# Sequence changes in a minibinder against ejaculatory bulb-specific protein 3

The target was ejaculatory bulb-specific protein 3 from the insect *Anabrus simplex*; the sequence used may be one domain of it.

Target sequence: MSRTAVLCVVLAVLGLTSAEDKYTDKYDSIDLKGVLTNDRLRNLYVNCLLGTVTKCPEDVKALKSILPEALETNCAKCSEKQKQTMREIAVYLKKNHPADFEKLAEKYDPDGIYRARHPEI

The starting binder was a minibinder of 89 residues.

Starting sequence: MTAAEKFADFLLELIEEGKNADENSPLFSFYKDVKLFLQIFGGLDIDTVTREELLALAEEYGPESFAQVIDTEERLAIYYRLYEEFLAQ

Backbone model:
């Protein structure tokens, strides 16, 4: 094996191809802030995240599955776009729908650590 | 036809009627609603979606799920009228 081929194998073994440790980008094209300006969709998304309804859109099911880890780790597995989206959604909800924001924050950021790290929220 | 097949065919008709409609047309507005419905409920791209994929989505999410995408009560009433007319054919 050439030294170049050995290096590629070593890098793969050392996890330099561990992009699988990132969250999916399948839903990144959705303007989630725009979606949340629709009262019916916002209520569905919030109720899905709170667990008060069981039949949920695929993008919010994906969000629900990763949200506890994302908030706990300060979005370590997020892309830069996903990090920005999470901050923008939090700011939007706190400003425009504070009751919904408080319920979600109580469930997903109960110790306030994510909010402390992001004072613009 | 099953209820899911009827709804899937209705979505196909909205896609076909709306994709070339004037941007101020209600048909184009419903085309955009279908685009969003496909994205958020199914993870599907309106430009490549097949009837088989629409049917699979319609088995899980029926007309009431699509209704949640529609942003005003006025447009919601028009949607239900269009669907009733489609079913009557």
């Amino acid at each position: 094996m050439s030294r170049t081929a050995v290096l590629c194998v070593v890098l793969a073994v050392l996890g330099l191809t561990s992009a699988e440790d990132k969250y999916t980008d399948k839903y990144d094209s959705i303007d989630l802030k725009g979606v949340l300006t629709n009262d019916r969709l916002r209520n569905l998304y919030v109720n899905c995240l709170l667990g008060t309804v069981t039949k949920c859109p695929e993008d919010v099911k994906a969000l629900k599955s990763i949200l506890p880890e994302a908030l706990e780790t300060n979005c370590a597995k997020c892309s830069e776009k996903q990090k920005q989206t999470m901050r923008e959604i939090a700011v939007y909800l706190k400003k425009n729908h504070p009751a919904d924001f408080e319920k979600l924050a109580e469930k997903y950021d109960p110790d306030g650590i994510y909010r402390a790290r992001h004072p613009e929220i | 036809m099953t209820a899911a097949e009827k709804f899937a065919d209705f979505l196909l008709e909205l896609i076909e009627e709306g994709k070339n409609a004037d941007e101020n047309s209600p048909l184009f507005s419903f085309y955009k609603d279908v685009k969003l419905f496909l994205q958020i409920f199914g993870g599907l791209d309106i430009d490549t979606v097949t009837r088989e994929e629409l049917l699979a989505l319609a088995e899980e999410y029926g007309p009431e799920s699509f209704a949640q995408v529609i942003d005003t009560e006025e447009r919601l009433a028009i949607y239900y009228r269009l669907y009733e007319e489609f079913l009557a054919q």

Most of the starting interface came from helix 2 of the binder. Its Leu36 packed against the target's Val35, Gln39 hydrogen-bonded to Ser29 and lay over Ile30, and Ile40 covered Ile30, Leu41 and Asp59. The backbone of Ile40 also paired with the backbones of Glu58 and Asp59, while Phe41 rested on Pro57. Farther along the binder, Glu60 and Tyr61 met Lys55 and Cys56, the backbones of Val69 and Ile70 reached Asn38 and Arg40, and Glu73 formed a salt bridge with Arg40.

All structures and binding effects described here were computed, and none was measured in an experiment. Each trial was compared with the best design so far, called the parent, which was replaced only when a variant was predicted to be better.

## 1. Trial 1: I46V

The first trial made the change I46V in a binder loop. It was predicted to be neutral, and the parent was kept. Neither Ile46 nor Val46 held a lasting contact with the target, and the two side chains are similarly greasy, which probably explains the small effect. A new backbone hydrogen bond from the binder's Gln68 to the target's Asn38 brought no predicted gain.

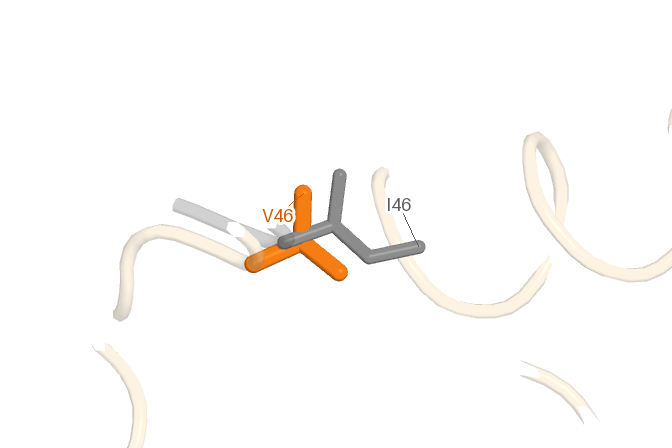
Close-up of I46V, with the old side chain in gray and the new one in orange; no target residue (blue) is close enough to be drawn. In every panel, a dashed line is a polar contact in that particular model; the discussion ignores those that don't recur across predictions.

## 2. Trial 2: I40E, T72D

This trial combined I40E in helix 2 with T72D in a loop. The pair was computed to be strongly unfavorable, so the parent stayed. Ile40 had packed on the target's Ile30, Leu41 and Asp59, whereas Thr72 had only brushed Arg40. The model could not place either new side chain reliably. A likely problem was the negative charge of Glu40, introduced beside greasy residues and the acidic Glu58 and Asp59, though the share of T72D is unknown.

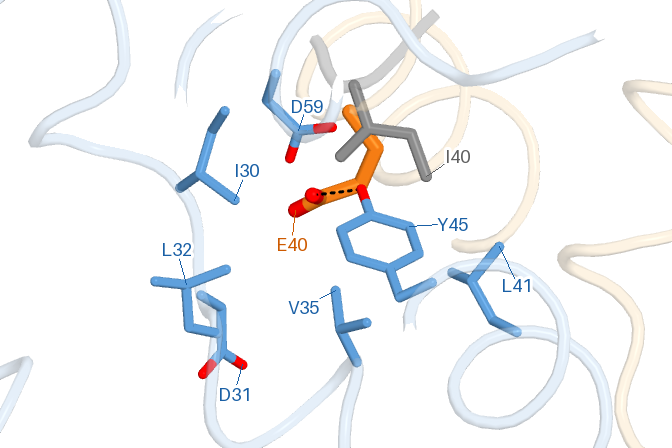
Close-up of I40E near the target's Ile30, Asp31, Leu32, Val35, Leu41, Tyr45 and Asp59.

## 3. Trial 3: I40Y

Here I40Y was tested alone, at the same helix 2 position. The change was predicted to be strongly deleterious and was not carried forward. Ile40 had combined side-chain packing on Ile30, Leu41 and Asp59 with backbone pairing to Glu58 and Asp59. No dependable position was found for Tyr40, so the fate of those contacts is unclear. The larger aromatic ring may have been too bulky for the site.

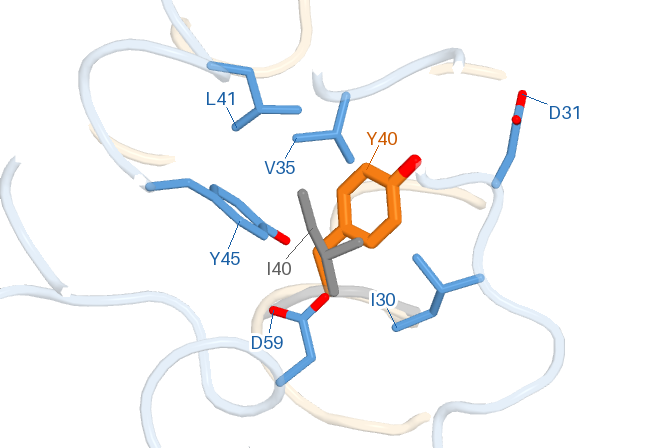
Close-up of I40Y near the target's Ile30, Asp31, Val35, Leu41, Tyr45 and Asp59.

## 4. Trial 4: V69F, D71S

V69F, in helix 4, was joined by D71S in the loop that follows. Together they were computed to be strongly unfavorable, and the parent was retained. The backbone of Val69 had hydrogen-bonded to the target's Asn38, and Asp71 had lightly touched Asn38 and Arg40. The modelled complex was too uncertain to show what replaced these contacts. Phe69 added bulk and Ser71 removed a negative charge near Arg40; either might have hurt, and the trial cannot separate them.

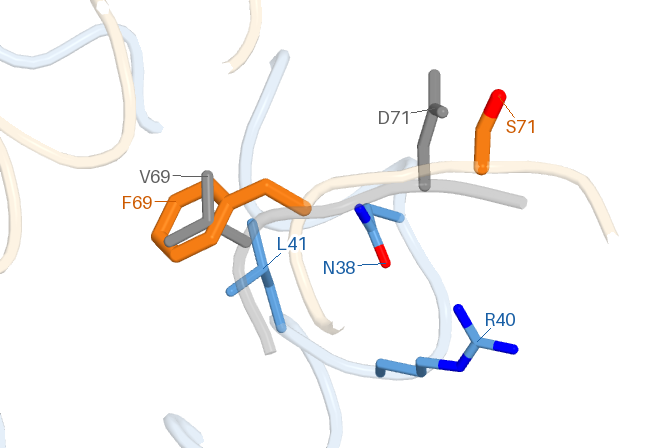
Close-up of V69F and D71S near the target's Asn38, Arg40 and Leu41.

## 5. Trial 5: F41L, A67V

F41L in helix 2 and A67V in helix 4 were made together. This combination was predicted to be strongly deleterious, leaving the parent in place. Phe41 had packed on the target's Pro57, while Ala67 had made only slight contact with Arg40. Neither replacement could be positioned with assurance. Losing the broad aromatic face against Pro57 is a plausible cause, but A67V may have contributed.

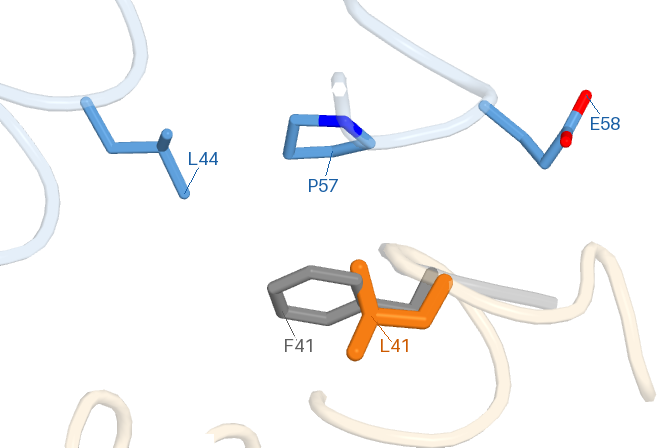
Close-up of F41L near the target's Leu44, Pro57 and Glu58.

## 6. Trial 6: D71E

D71E lengthened an acidic side chain in the loop after helix 4. Its computed effect was neutral, and the parent did not change. Asp71 had grazed the target's Asn38 and Arg40; Glu71 packed more fully on Asn38, and its backbone hydrogen-bonded to Arg40. Keeping the negative charge near Arg40 may be why the exchange was tolerated, although the added contacts earned no predicted benefit.

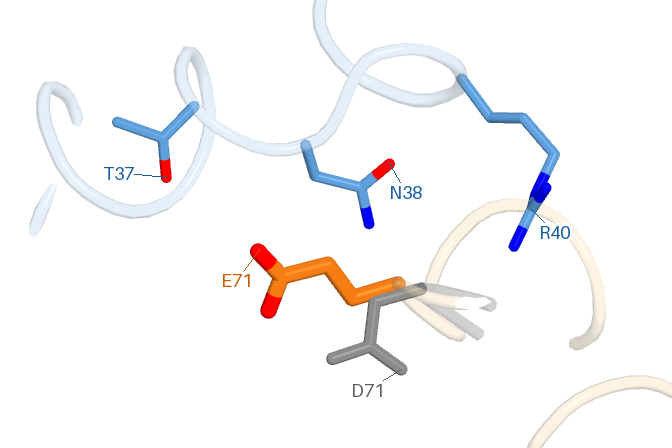
Close-up of D71E near the target's Thr37, Asn38 and Arg40.

## 7. Trial 7: I40G, L54A

I40G in helix 2 was paired with L54A in helix 3. The pair was predicted to be beneficial and became the new parent. Gly40 gave up the packing of Ile40 on Ile30, Leu41 and Asp59 but kept the backbone pairing with Glu58 and Asp59. Position 54 had no steady contact with the target before or after. Phe41 now also packed on Leu41 and gained a backbone bond with Glu58, while the backbone of Gln68 bonded to Asn38. Removing the side chain at position 40 may have let its neighbor settle closer, but L54A could share the credit.

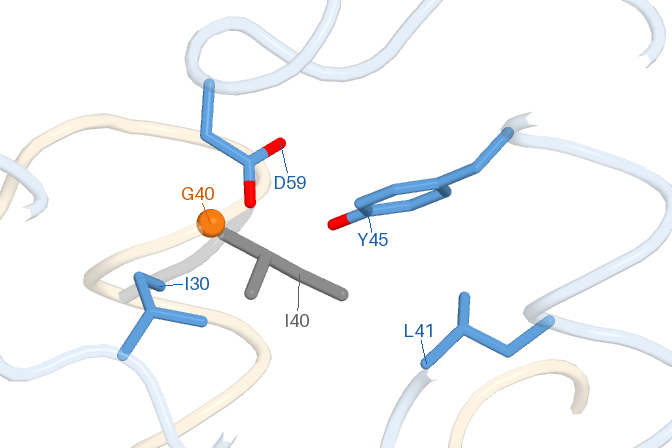
Close-up of I40G near the target's Ile30, Leu41, Tyr45 and Asp59.

## 8. Trial 8: D47E, L82K

This trial changed two positions away from the target: D47E in a loop and L82K in helix 5. Together they were computed to be favorable, and both were carried forward. None of the old or new side chains held a steady contact with the target. Elsewhere, the backbone of Ala67 gained a hydrogen bond to Arg40, while Phe41 lost its backbone bond with Glu58. These mixed shifts do not explain the gain, nor do they show which change mattered.

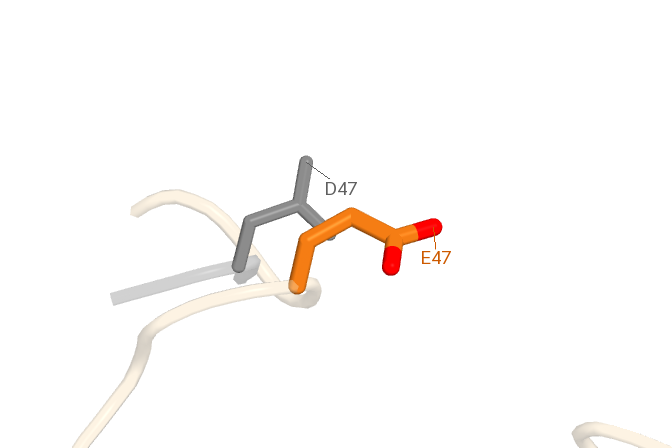
Close-up of D47E; no target residue is close enough to be drawn.

## 9. Trial 9: L36F, E60K

L36F in helix 2 was combined with E60K in helix 3. The pair was predicted to be deleterious, and the parent was kept. Leu36 had packed on the target's Ile30 and Leu41, but Phe36 found no stable partner. Lys60 kept the backbone bond to Lys55 and exchanged a salt bridge with that residue for one with Glu58, while coming near the like-charged Lys61. The backbone bond from Ala67 to Arg40 also disappeared. The lost greasy packing at position 36 probably counted, though E60K cannot be cleared.

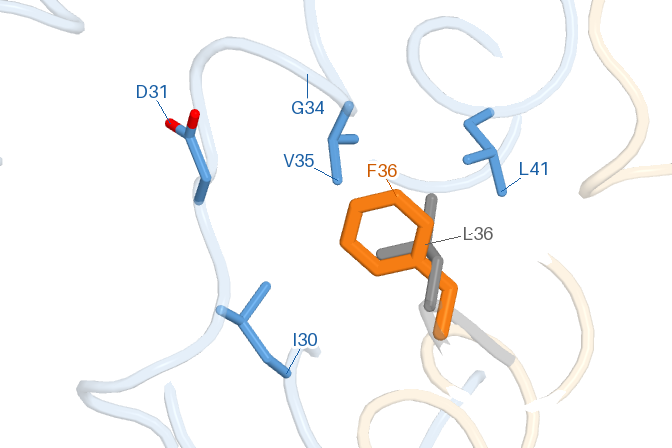
Close-up of L36F near the target's Ile30, Asp31, Gly34, Val35 and Leu41.

## 10. Trial 10: Y61F, V69I

Y61F, in a loop, accompanied V69I in helix 4. Their joint effect was computed to be neutral, so neither entered the parent. Tyr61 had packed on Lys55 and used its side chain to hydrogen-bond to the backbone of Cys56; Phe61 lost that bond but packed on both residues. Ile69 kept the backbone bond to Asn38 and added packing on Leu41. Greasy contact may have offset the lost polar one, with other small gains and losses along helices 2 and 4 clouding the balance.

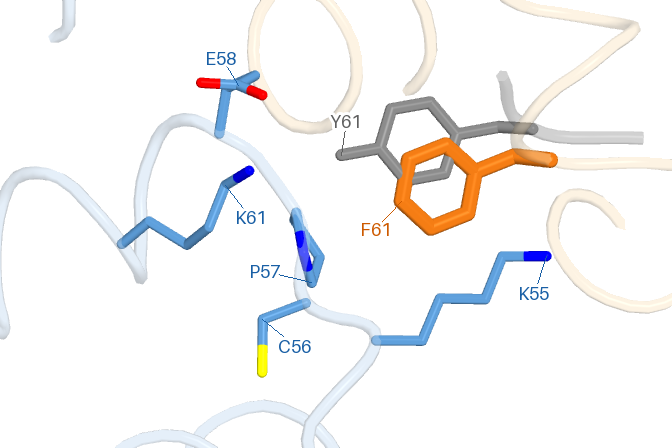
Close-up of Y61F near the target's Lys55, Cys56, Pro57, Glu58 and Lys61.

## 11. Trial 11: L76Y

L76Y altered a helix 5 position at the edge of the interface. By itself the change was predicted to be deleterious, and the parent remained. Leu76 had made slight contact with the target's Arg40, which Tyr76 did not keep. Leu36 moved its packing from Ile30 to Val35, and Ala67 lost its backbone bond to Arg40, while Phe41 regained one with Glu58. The larger, more polar Tyr may have fitted this edge poorly, but the contacts give only a partial explanation.

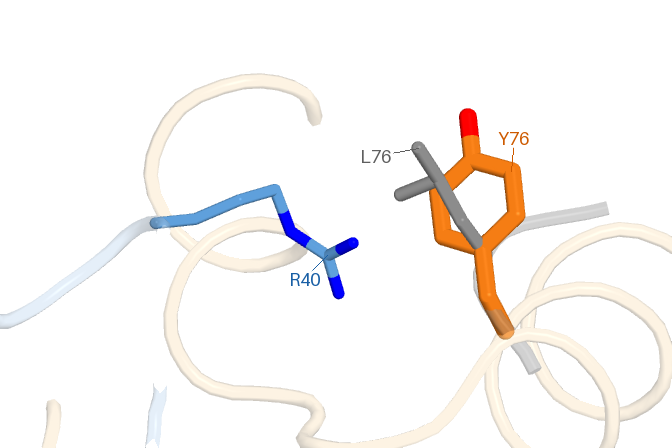
Close-up of L76Y near the target's Arg40.

## 12. Trial 12: F41M, A67I

F41M in helix 2 was made alongside A67I in helix 4. The result was computed to be strongly unfavorable, and the parent was left unchanged. Phe41 had packed on Leu41 and Pro57, and the backbone of Ala67 had bonded to Arg40. The new arrangement could not be modelled reliably. Met is greasy but lacks an aromatic ring, a possible weakness here; the bulkier Ile67 is an equally open explanation.

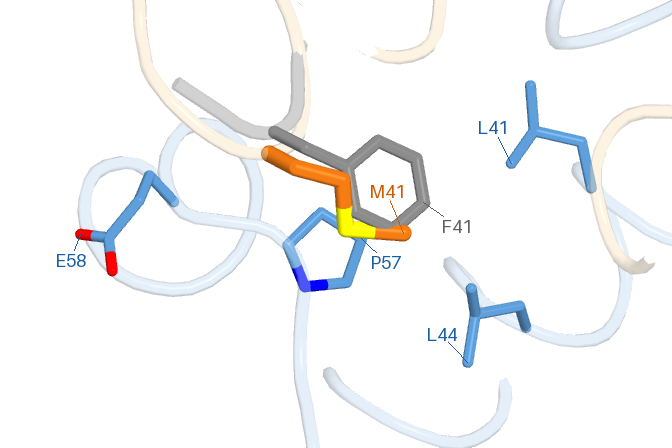
Close-up of F41M near the target's Leu41, Leu44, Pro57 and Glu58.

## 13. Trial 13: Q39F, F41M

Two helix 2 positions changed at once, through Q39F and F41M. The pair was predicted to be strongly deleterious and was dropped. Gln39 had hydrogen-bonded to the target's Ser29 and packed on Ser29 and Ile30, while Phe41 had covered Leu41 and Pro57. Neither new side chain settled into a trustworthy position. Moving the aromatic ring from position 41 to position 39 may have suited neither site, but the effects cannot be divided.

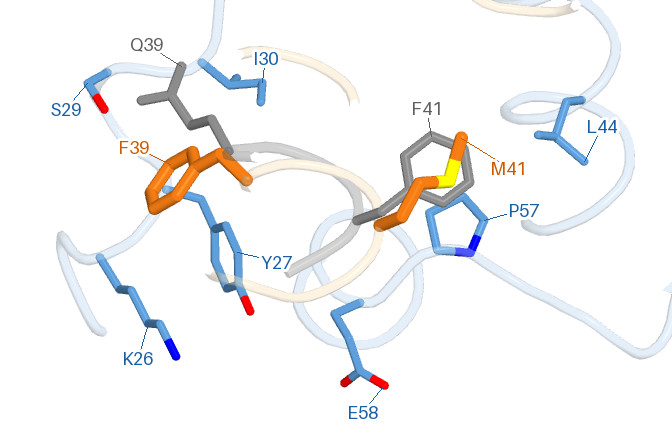
Close-up of Q39F and F41M near the target's Lys26, Tyr27, Ser29, Ile30, Leu44, Pro57 and Glu58.

## 14. Trial 14: G40I, R75S

G40I restored the original residue in helix 2, and R75S changed helix 5. Together they were computed to be strongly unfavorable, so the parent kept Gly40. Ile40 recovered its packing on Ile30, Leu41 and Asp59 and preserved the backbone pairing with Glu58 and Asp59. Yet Leu36 lost Ile30, Phe41 lost Leu41, and Ala67 lost its backbone bond to Arg40. Position 75 had no steady contact in either form. The bulk of Ile40 may have displaced its neighbors, with R75S an unresolved contributor.

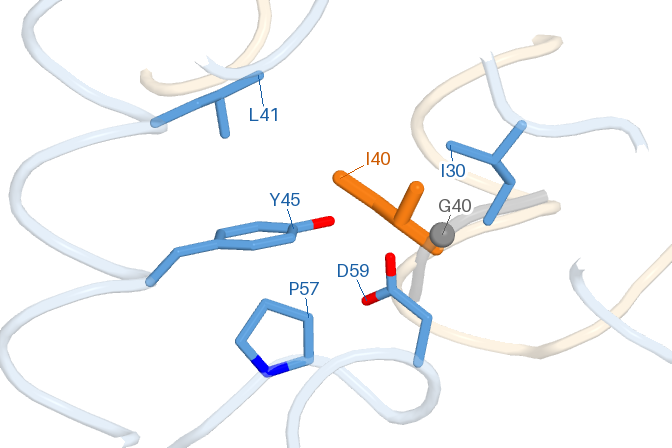
Close-up of G40I near the target's Ile30, Leu41, Tyr45, Pro57 and Asp59.

## 15. Trial 15: F41V, Q68A

F41V in helix 2 was tested with Q68A in helix 4. This pair was predicted to be strongly deleterious, and the parent stood. Phe41 had packed on Leu41 and Pro57, and Gln68 on Arg40 and Leu44. What the replacements did could not be established from the model. Both were smaller and offered less surface for packing, a likely shared weakness.

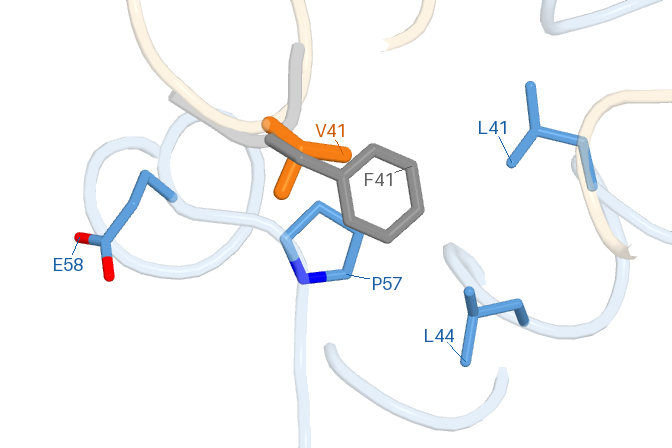
Close-up of F41V, laid onto the earlier design's pose, near the target's Leu41, Leu44, Pro57 and Glu58.

## 16. Trial 16: Q39S, A67Y

Q39S shortened a helix 2 side chain, while A67Y enlarged one in helix 4. The combination was computed to be strongly unfavorable and was not adopted. Gln39 had bonded to Ser29 and packed on Ser29 and Ile30; Ser39 only skimmed Tyr27 and Ile30. Tyr67 lost the backbone bond that Ala67 had made to Arg40, and Leu36 came away from Ile30. Ser39 was probably too small to fill its place, though A67Y may have done equal harm.

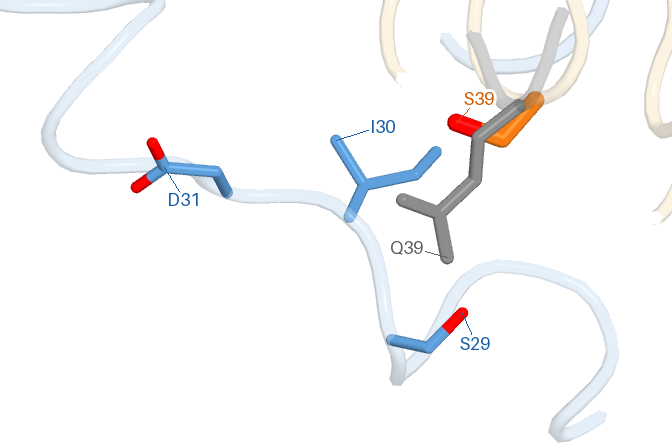
Close-up of Q39S near the target's Ser29, Ile30 and Asp31.

## 17. Trial 17: Q39L

Q39L was made alone in helix 2. It was predicted to be beneficial and became the new parent. Leu39 gave up the hydrogen bond to Ser29 and packed on Tyr27 and Ile30 instead. Leu36 added packing on Val35, and the backbones of Phe41 and Gly43 bonded to Glu58 and Lys26, while Ala67 lost its bond to Arg40. A greasy side chain probably matched Tyr27 and Ile30 better than polar Gln did.

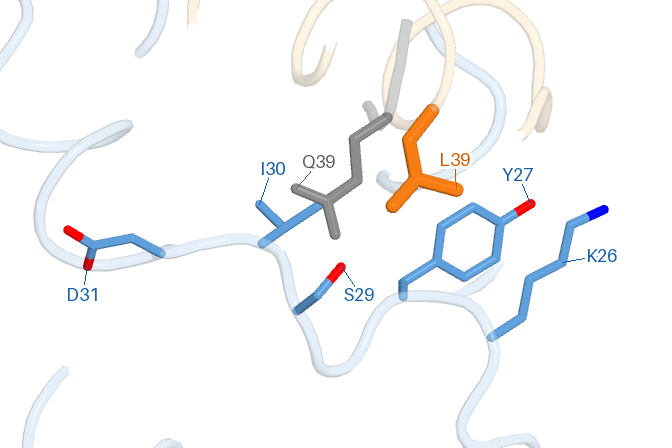
Close-up of Q39L near the target's Lys26, Tyr27, Ser29, Ile30 and Asp31.

## 18. Trial 18: L39V, L76I

L39V in helix 2 and L76I in helix 5 both exchanged one greasy residue for another. The pair was computed to be strongly unfavorable, and the parent kept both Leu residues. Val39 still packed on Tyr27 and Ile30, and Ile76 still lightly touched Arg40. Gly43 lost its backbone bond to Lys26, while Ile70 gained one to Asn38. These modest shifts do not account for so large a predicted loss.

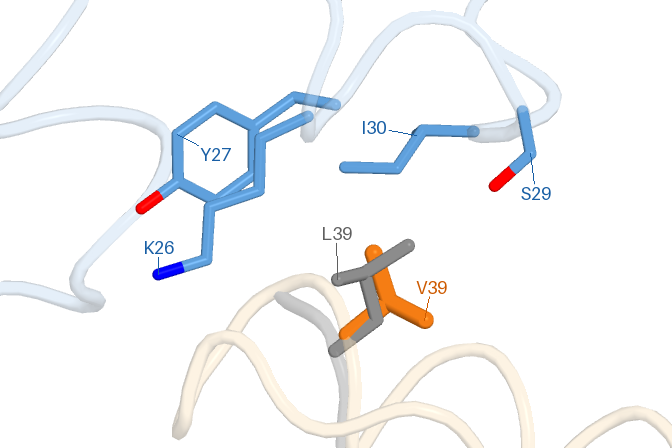
Close-up of L39V near the target's Lys26, Tyr27, Ser29 and Ile30.

## 19. Trial 19: E73Q

E73Q removed a negative charge from helix 5. The change was predicted to be neutral, and the parent kept Glu73. Glu73 had formed a salt bridge with the target's Arg40, whereas Gln73 made only slight contact with it. The charge pair therefore seems to have added little to the predicted binding.

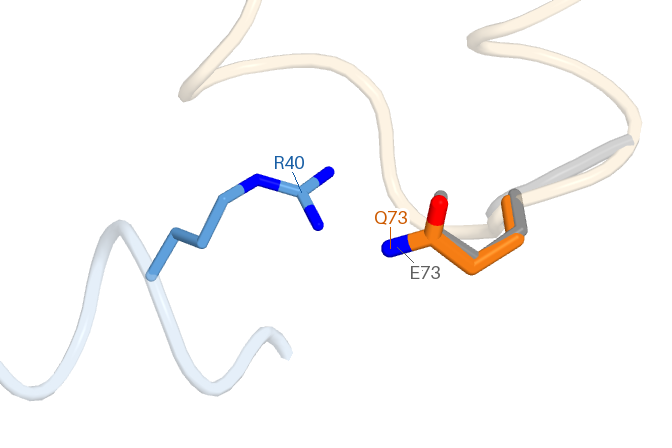
Close-up of E73Q near the target's Arg40.

## 20. The final design

The best design was the parent from trial 17, carrying Q39L, I40G, D47E, L54A and L82K. It was predicted to be far better than the starting binder.

Final sequence: MTAAEKFADFLLELIEEGKNADENSPLFSFYKDVKLFLLGFGGLDIETVTREEALALAEEYGPESFAQVIDTEERLAIYYRKYEEFLAQ

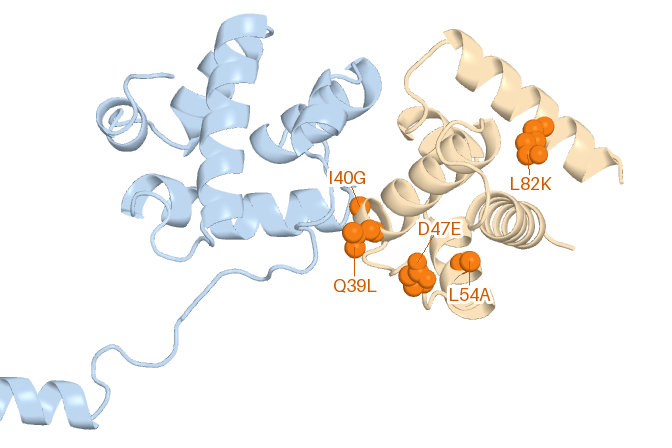
The whole final complex, with the target in pale blue, the binder in pale orange and the side chains that differ from the start as orange spheres.

## 21. What this target wants from a binder

The predictions favored a greasy helix 2 laid over the target's Tyr27, Ile30, Val35, Leu41, Leu44 and Pro57. At position 39, Leu was the best residue tried, and the gain from Gln was isolated. Ser, Phe and Val were each part of strongly unfavorable pairs. Leu36 appeared worth keeping, since Phe there lost its contacts, though E60K was present too.

Position 40 favored Gly, which kept the backbone pairing with Glu58 and Asp59. Tyr was strongly unfavorable alone, and Glu was so alongside T72D. The preference for Gly over Ile held in both directions, but each time with a second change. At position 41, the predictions supported an aromatic Phe over Leu, Met or Val, although every replacement came with a partner.

Around Arg40 and Asn38, the binder's helix 4 and the following loop mainly offered backbone hydrogen bonds. Ala67 is best left small, as Val, Ile and Tyr all appeared in strongly unfavorable pairs. Position 69 tolerated Ile beside Y61F, but Phe failed beside D71S. An acidic residue suited position 71, where Asp and Glu were predicted to be equivalent. Leu76 was preferred to Tyr, while the salt bridge from Glu73 seemed dispensable.

The main things to avoid, then, are bulk or charge at position 40, loss of the ring at position 41 and a polar residue at position 39. The benefit of D47E with L82K remains unexplained by contacts, a reminder that residues away from the interface can also alter a prediction.